# Fitting a helical minibinder to archaeal elongation factor 1-beta

A phenylalanine on a loop is the landmark of this site on elongation factor 1-beta from a Candidatus Bathyarchaeota archaeon. Beside it, strands carry a small hydrophobic patch bordered by a lysine and several acidic side chains. All the structures and outcomes here come from model predictions, and none has been measured.

Target: MGEVVASIKLLPAEADLDLEKIKEAVVRSLPEGARIHRFDEEPIAFGLKALIAHVVMPETEEGFMEKVEEAVRKAEGVGEVEVLMVRRF

Starting binder, 92 residues: QRRRFSDREIEEILRRNRSEIRRSFRRILRREPGYSRRFRKRLIRLILKKVFGEEADLFDDPDFADRLARGFGSEEDEELALRAIEAARSIQ

The two are predicted to dock like this:
């Protein structure tokens, strides 16, 4: 079937972590079938930034979105995640 | 660093950073889309760690929230600080 993109905002686990290493960890954490379309960075305060991972995945696989969210949450250096939106890709 | 901040130190840190703290806390507490309770908790904790350094365990100190709120120096900022600490406080 078609694909969807989930925009997942995530915060570093610690204030001083290297965002590029977090991006790499997120890419490695994704289950087969999911891929990063792109990352965006969002300034928050005091030089702290959030990342927004735009993850493309199959629309029809039951439970797959939850699997992706959990994988991102467990990626090294990720402290918390929030799914902002899901839309057709 | 495990030493607790004095009241004077808290006031000085807050005075230096008041506008950015106020702006960020108001944005976070506005309950914008995509901000769950856990996300707001982490975000506020990261900001306070950035402002006060790696002494983040200060939030486990029951009197730190009151001292932080008083350190802002105005009633409006105190209320904002108390709301932020409540959102950030972990019921562990």
């Amino acid at each position: 079937m078609g694909e969807v993109v989930a925009s997942i905002k995530l915060l570093p686990a610690e204030a001083d972590l290297d965002l590029e290493k977090i991006k790499e960890a997120v890419v490695r954490s994704l289950p087969e079938g999911a891929r990063i379309h792109r990352f965006d960075e969002e300034p928050i305060a005091f030089g702290l930034k959030a990342l927004i991972a735009h993850v493309v995945m199959p629309e029809t696989e039951e439970g797959f979105m939850e699997k992706v969210e959990e994988a991102v949450r467990k990626a090294e250096g990720v402290g918390e995640v929030e799914v902002l939106m899901v839309r057709r890709f | 660093q495990r030493r607790r901040f004095s009241d004077r130190e808290i006031e000085e840190i807050l005075r230096r950073n008041r506008s950015e703290i106020r702006r960020s806390f108001r944005r976070i507490l506005r309950r914008e889309p995509g901000y769950s309770r856990r996300f707001r908790k982490r975000l506020i904790r990261l900001i306070l760690k950035k402002v006060f350094g790696e002494e983040a365990d200060l939030f486990d100190d029951p009197d730190f929230a009151d001292r932080l709120a008083r350190g802002f120096g105005s009633e409006e900022d105190e209320e904002l600080a108390l709301r932020a600490i409540e959102a950030a406080r972990s019921i562990q």

Initially, binder N17, E20 and I21 in helix 1 and I47, K50 and V51 in helix 2 gather around that phenylalanine, target F46. Helix 2 also crosses target L11 and I44. Each round is compared with the reference, meaning the best design so far.

## Helix 2 over the strands, and the body of the binder

Round 1 tries L43→R in helix 2, where the leucine rests on target L11 and I44. The sequence containing it is predicted to bind more loosely. The arginine keeps L11 but gives up I44 and brings its charge near target K9, while binder L46 loses target L11 and L48. Poorer packing and repulsion are plausible costs in this background.

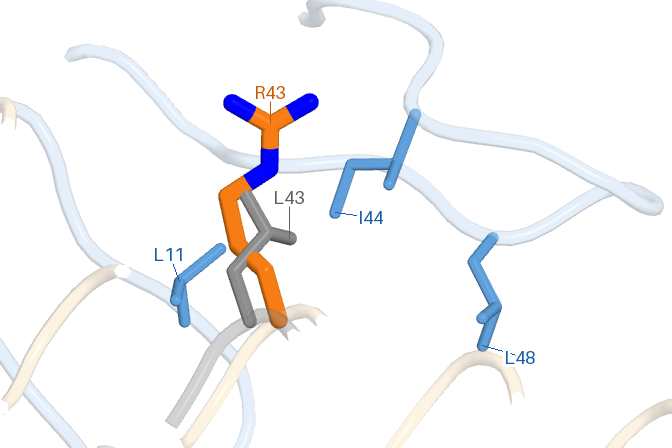
L43→R beside target L11, I44 and L48, with the old side chain gray, the new one orange and target residues blue. These views use one predicted model apiece and draw its polar contacts as dashes; the text goes by what most predictions agree on, which may be fewer bonds.

Round 2 combines S24→R/R38→N/F39→L/R42→M. In helix 1, S24 grazes target A45. In helix 2, R38 pairs with target E80, F39 covers target K9 to L11 and E80 to E82, and R42 meets target L11, G79 and E80. This variant is predicted to perform far worse than the reference. The model cannot place it reliably, and no single substitution can be blamed.

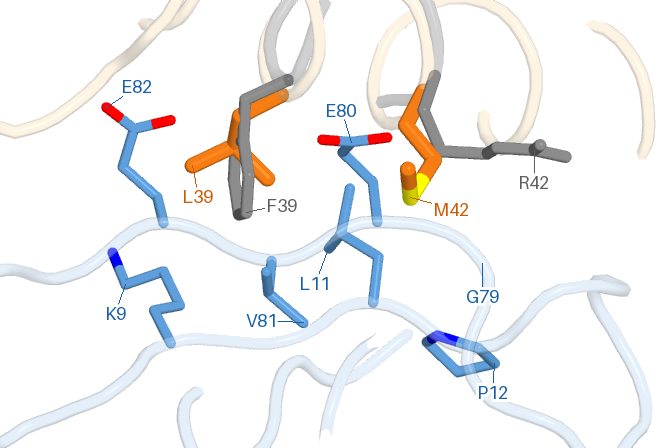
F39→L and R42→M laid onto the reference pose, near target K9, L11, P12 and G79 to E82.

Round 3 makes R38→L alone, replacing the arginine that forms a salt bridge with target E80. The modelled complex stays about as strong as before. Leucine only brushes E80, which suggests the salt bridge contributes little, as is common for ion pairs open to water.

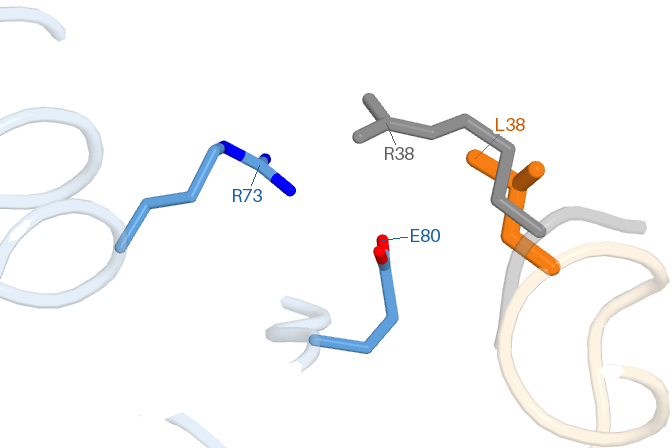
R38→L with target R73 and E80.

Round 4 tests I85→F in helix 4, where the isoleucine has no lasting contact with the target. Predicted binding is essentially unchanged. The phenylalanine stays clear of the target too, and the starting design remains the reference.

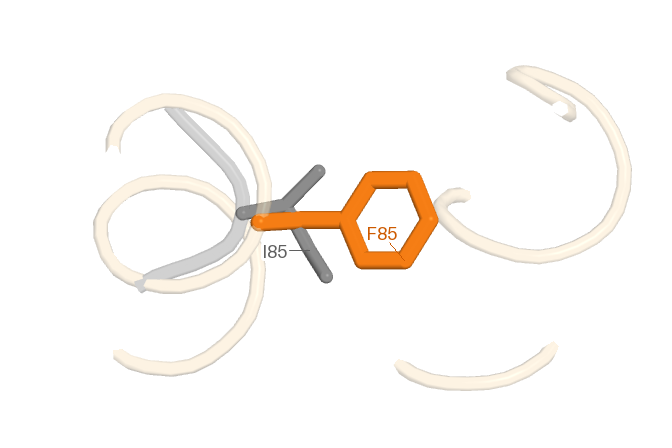
I85→F, with no target residue near enough to draw.

## The strand surface around target K9

Round 5 introduces F39→E, replacing the ring spread over target K9 to L11 and E80 to E82. This variant is predicted to outperform the reference and takes its place. The glutamate touches target L11 and sits near the like charge of E82, while binder S36 loses its hydrogen bonds to E82. A polar side chain may suit these charged surroundings, but the contacts do not explain the gain.

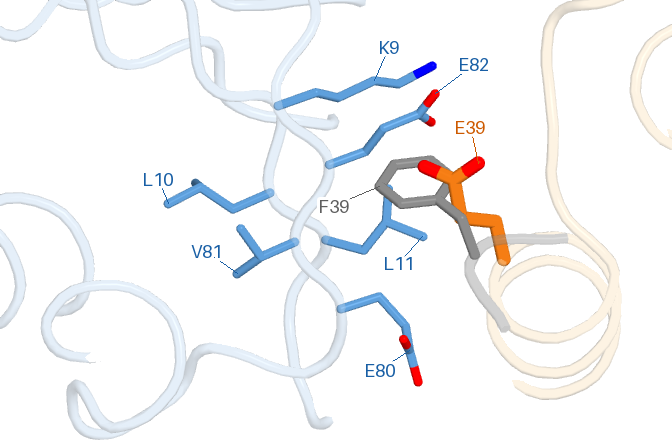
F39→E against target K9 to L11 and E80 to E82.

Round 6 makes Y35→E in the loop before helix 2, where the tyrosine now only skims target K9, E42 and I44. The complex holds about as well as before in the prediction. The glutamate finds no steady partner, so this position seems to supply little. The reference keeps Y35.

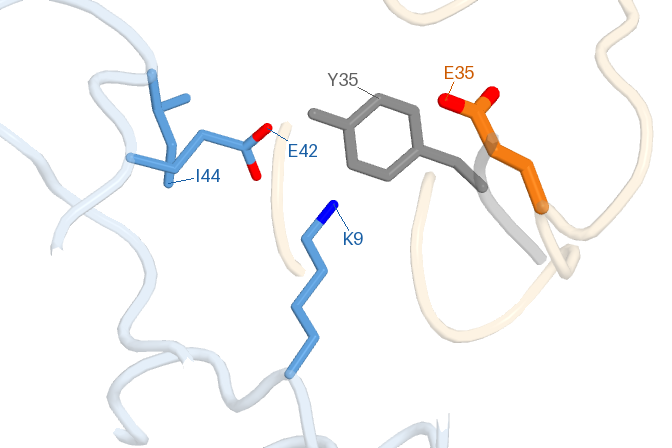
Y35→E near target K9, E42 and I44.

Round 7 tries E39→D, shortening the side chain that touches target L11 near E82. The resulting sequence is predicted to bind far more loosely. Aspartate keeps L11 and even forms a salt bridge with target K9, but its charge lies close to both E80 and E82. Shorter reach may leave the carboxylate badly placed, and aspartate is also a poorer helix former. Negative charge alone is evidently not enough.

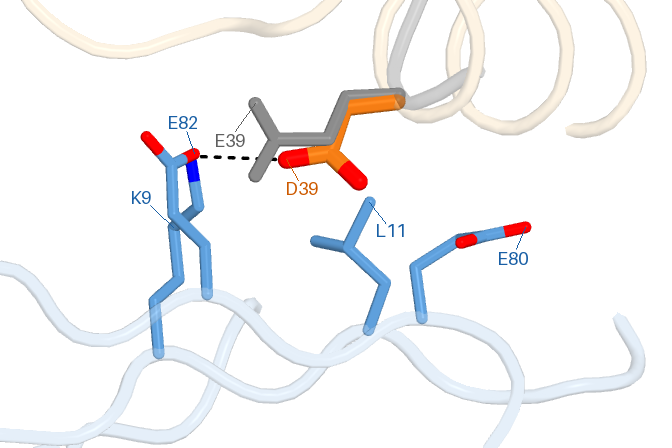
E39→D among target K9, L11, E80 and E82.

Round 8 returns to L43→R, now with E39 present and the leucine still on target L11 and I44. The variant is predicted to perform better and becomes the reference. This time the arginine keeps both hydrophobic contacts and forms a salt bridge with target E42, though it remains near K9. Binder I47 gains target I44, and binder L46 trades target L48 for P12.

Only F39→E separates this from round 1, so the two positions appear coupled. The glutamate, one helical turn away, may offset the arginine's charge or leave it room to settle.

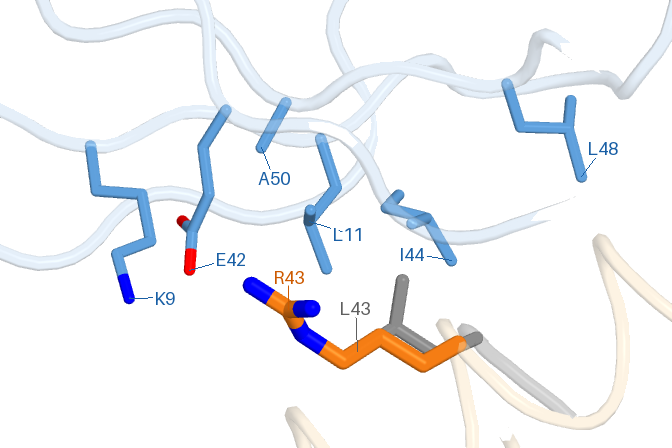
L43→R with target K9, L11, E42, I44, L48 and A50.

## The flanks and center of helix 2

Round 9 tests K49→Q late in helix 2, where the lysine lightly touches target A15. The computed strength of the complex stays about level. Glutamine lies against A15 and hydrogen-bonds to its backbone, perhaps merely replacing a bond to water. It is not carried forward.

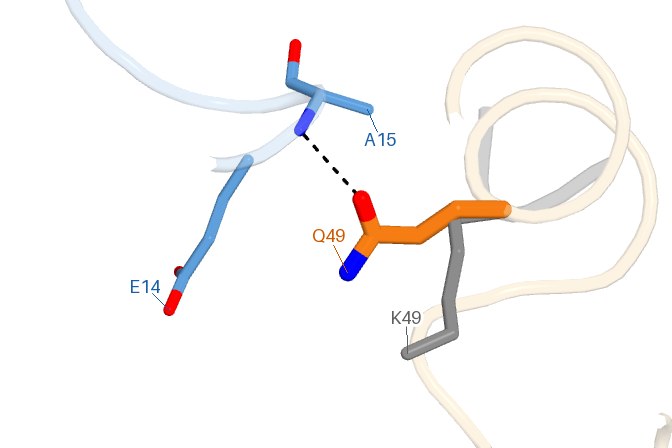
K49→Q beside target E14 and A15.

Round 10 makes R42→A, removing a side chain that contacts target L11, G79 and E80 and hydrogen-bonds to the A13 backbone. This sequence is predicted to bind about as tightly as the reference, which stays unchanged. Alanine touches only E80, and binder E39 leaves target L11. The arginine's contacts may be worth little more than the cost of immobilizing it.

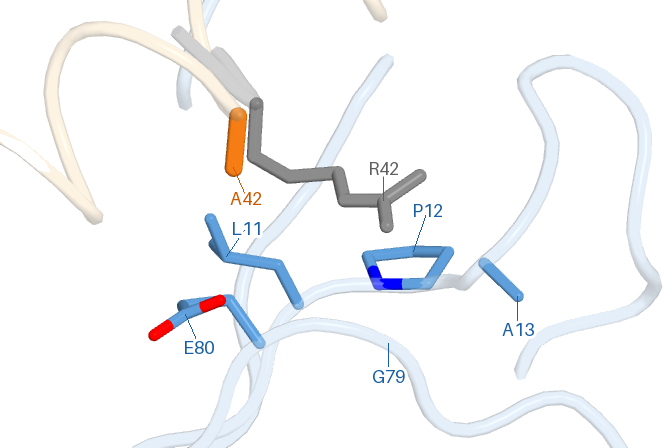
R42→A with target L11, P12, A13, G79 and E80.

Round 11 combines S24→A/R42→A/G73→P/A81→V. Binder S24 grazes target I44 and A45, R42 has the contacts just described, and neither G73 in a loop nor A81 in helix 4 steadily touches the target. The variant is predicted to perform better, and all four substitutions enter the reference.

Binder A24 remains a glancing contact, A42 touches target E80, and P73 and V81 stay off the interface. E39 leaves target L11 and, in this new reference, pairs with K9. Since R42→A was neutral alone, the others probably contribute, perhaps by steadying the fold, but none can be singled out.

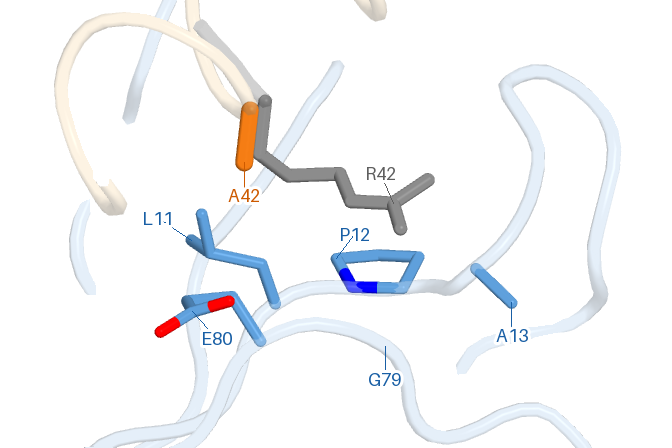
R42→A in the combined variant, near target L11, P12, A13, G79 and E80.

Round 12 tries R43→Q, replacing the arginine that lies across target L11 and I44 and pairs with E42. The modelled complex holds about as before, and R43 stays. Glutamine keeps the packing while shedding both the salt bridge and the repulsion from target K9, which may cancel. A long polar side chain appears sufficient here without a charge.

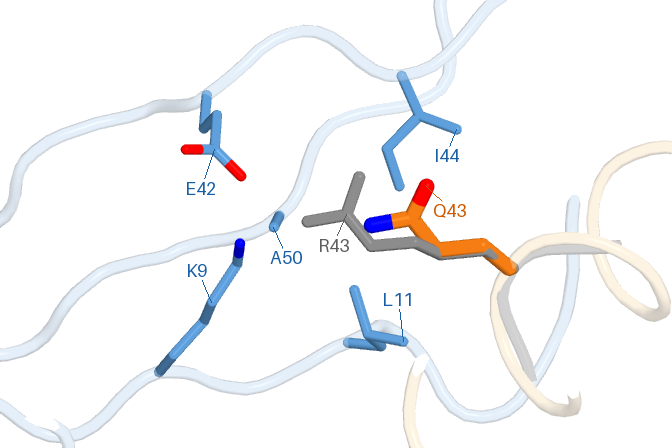
R43→Q with target K9, L11, E42, I44 and A50.

## The target's loops and the strands between them

Round 13 combines N17→W/S36→I/R38→H/R43→L. Binder N17 rests on target F46, S36 brushes E82, R38 touches E80, and R43 spans L11, I44 and E42. This sequence is predicted to bind far more loosely, with no dependable docking. Tryptophan might crowd F46, and leucine undoes round 8, but the effects cannot be separated.

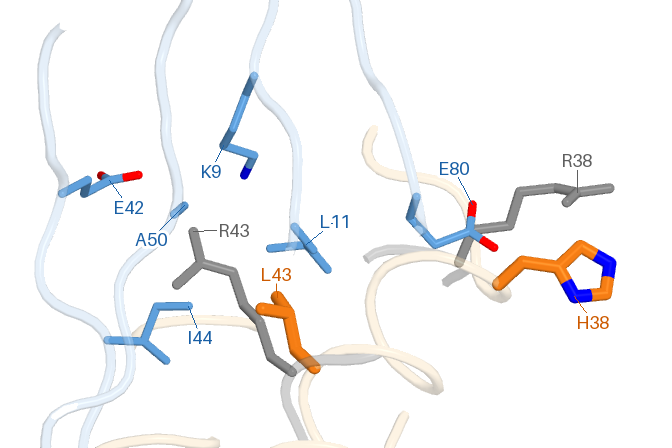
R43→L and R38→H near target K9, L11, E42, I44, A50 and E80.

Round 14 makes N17→Y/A24→Y/E39→T/I47→L. Binder N17 meets target F46, A24 skims I44 and A45, E39 pairs with K9, and I47 lies along I44 to F46. The variant is predicted to perform far worse, and its placement is uncertain. Added bulk near the F46 loop and the loss of E39 are both possible causes.

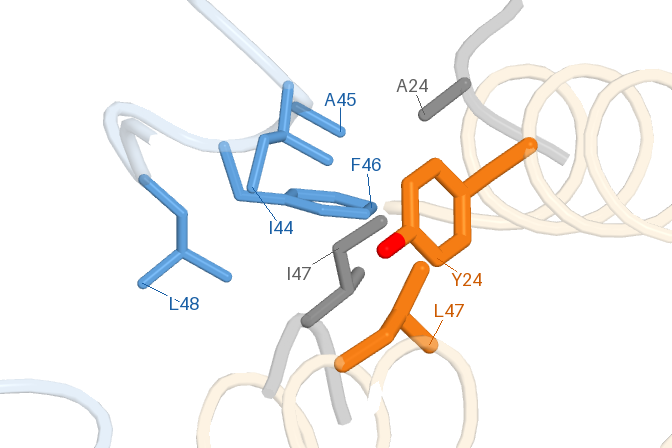
I47→L and A24→Y beside target I44, A45, F46 and L48.

Round 15 tests Y35→D/E39→Y/R43→W/E54→F. Binder Y35 skims target K9 and E42, E39 and R43 form salt bridges with K9 and E42 respectively, and loop residue E54 hydrogen-bonds to the target A15 backbone near E14 and D16. With these substitutions, the predicted complex weakens.

Binder D35 pairs with target K9, Y39 covers the strands as F39 once did, and W43 reaches across target L11, I44 and L48 to A50. However, F54 finds no partner, and binder I47 loses target I44 and A45. The rings may displace helix 2, although none is tested alone here.

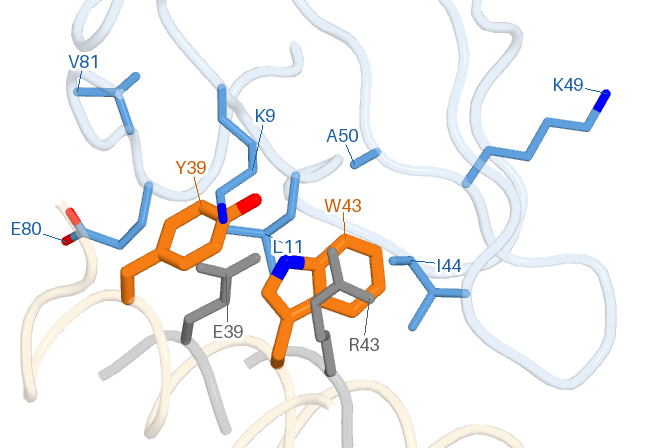
R43→W and E39→Y with target K9, L11, I44, K49, A50, E80 and V81.

Round 16 makes E54→K, reversing the charge of the residue that bonds to the target A15 backbone near acidic E14 and D16. Predicted binding is about the same, so E54 stays. Lysine makes no lasting contact, and any relief of repulsion may be offset by the lost hydrogen bond.

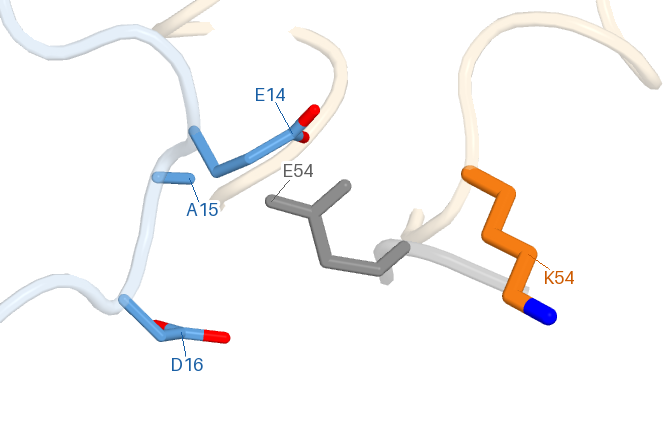
E54→K near target E14, A15 and D16.

Round 17 tries L46→A in helix 2, where the leucine nestles against target P12, E14 and A15. The variant is predicted to perform far worse, and the model finds no reliable binding arrangement. As this is a lone substitution, it points to binder L46 as an anchor, probably filling a space that a methyl group cannot.

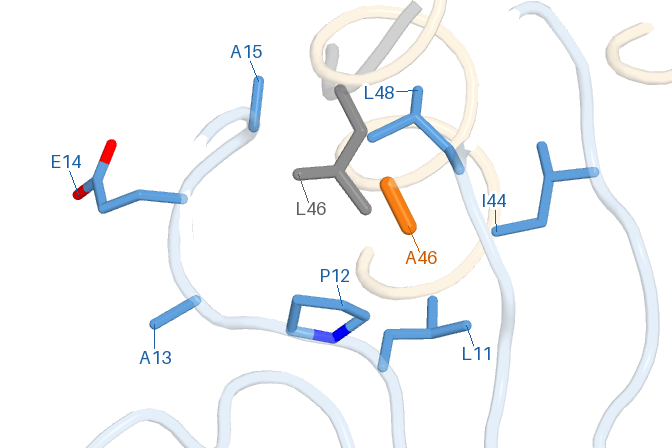
L46→A laid onto the reference pose, with target L11 to A15, I44 and L48.

Round 18 makes E39→I, replacing the glutamate paired with target K9 and close to E42 and E82. The modelled complex weakens sharply. Isoleucine leaves K9 and leans on target E80 to E82, putting a branched hydrocarbon against an acidic edge. Together with the phenylalanine and aspartate results, this suggests that length and polarity both matter.

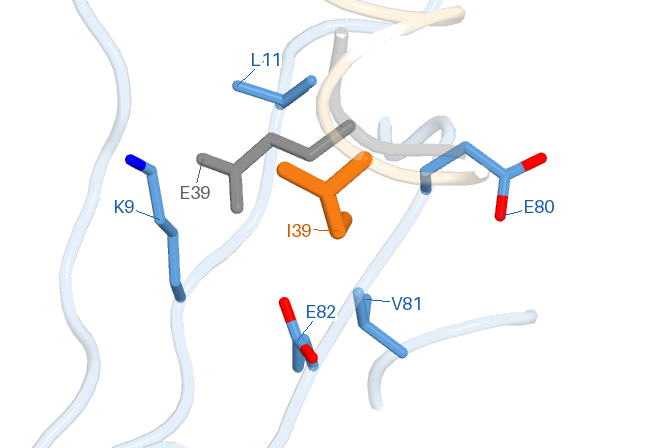
E39→I with target K9, L11, E80, V81 and E82.

Round 19 combines E20→R/I21→L/L46→F/V51→T. Binder E20, I21 and V51 all touch target F46, with E20 also hydrogen-bonding to its backbone, and binder L46 sits against target P12, E14 and A15. This sequence is predicted to bind far more loosely and has no trustworthy docked structure. Both the cradle for F46 and the leucine anchor are altered, so either could be responsible.

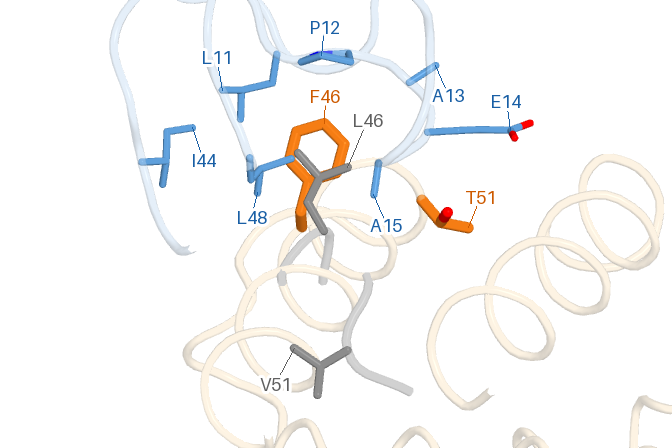
L46→F and V51→T with target L11 to A15, I44 and L48.

## The whole interface

The best design overall comes from round 11 and carries S24→A/F39→E/R42→A/L43→R/G73→P/A81→V. It is predicted to bind far better than the starting design, with a confidently modelled interface.

Final binder: QRRRFSDREIEEILRRNRSEIRRAFRRILRREPGYSRRERKARIRLILKKVFGEEADLFDDPDFADRLARGFPSEEDEELVLRAIEAARSIQ

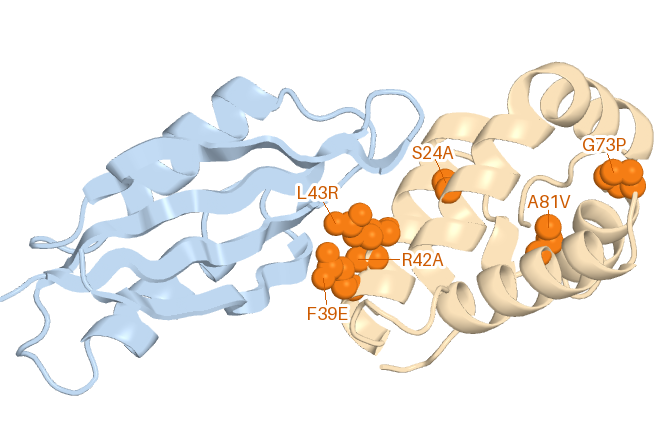
The final complex, with the target pale blue, the binder pale orange and side chains that differ from the start as orange spheres.

The predictions favor a leucine at binder position 46, against the target's P12 to A15 loop, and a glutamate at 39, within reach of target K9. With that glutamate present, position 43 favors a long polar side chain, arginine or glutamine, lying over target L11 and I44. They also favor leaving binder N17, E20, I21, I47 and V51 around target F46, though these are only ever changed in groups.

Binder positions 35, 38, 42, 49 and 54 each tolerate the single substitution tried, and extra polar contacts at the rim bring no clear predicted gain. The predictions argue against alanine at 46, aspartate or isoleucine at 39, arginine at 43 while F39 remains, and adding several bulky side chains to the interface at once.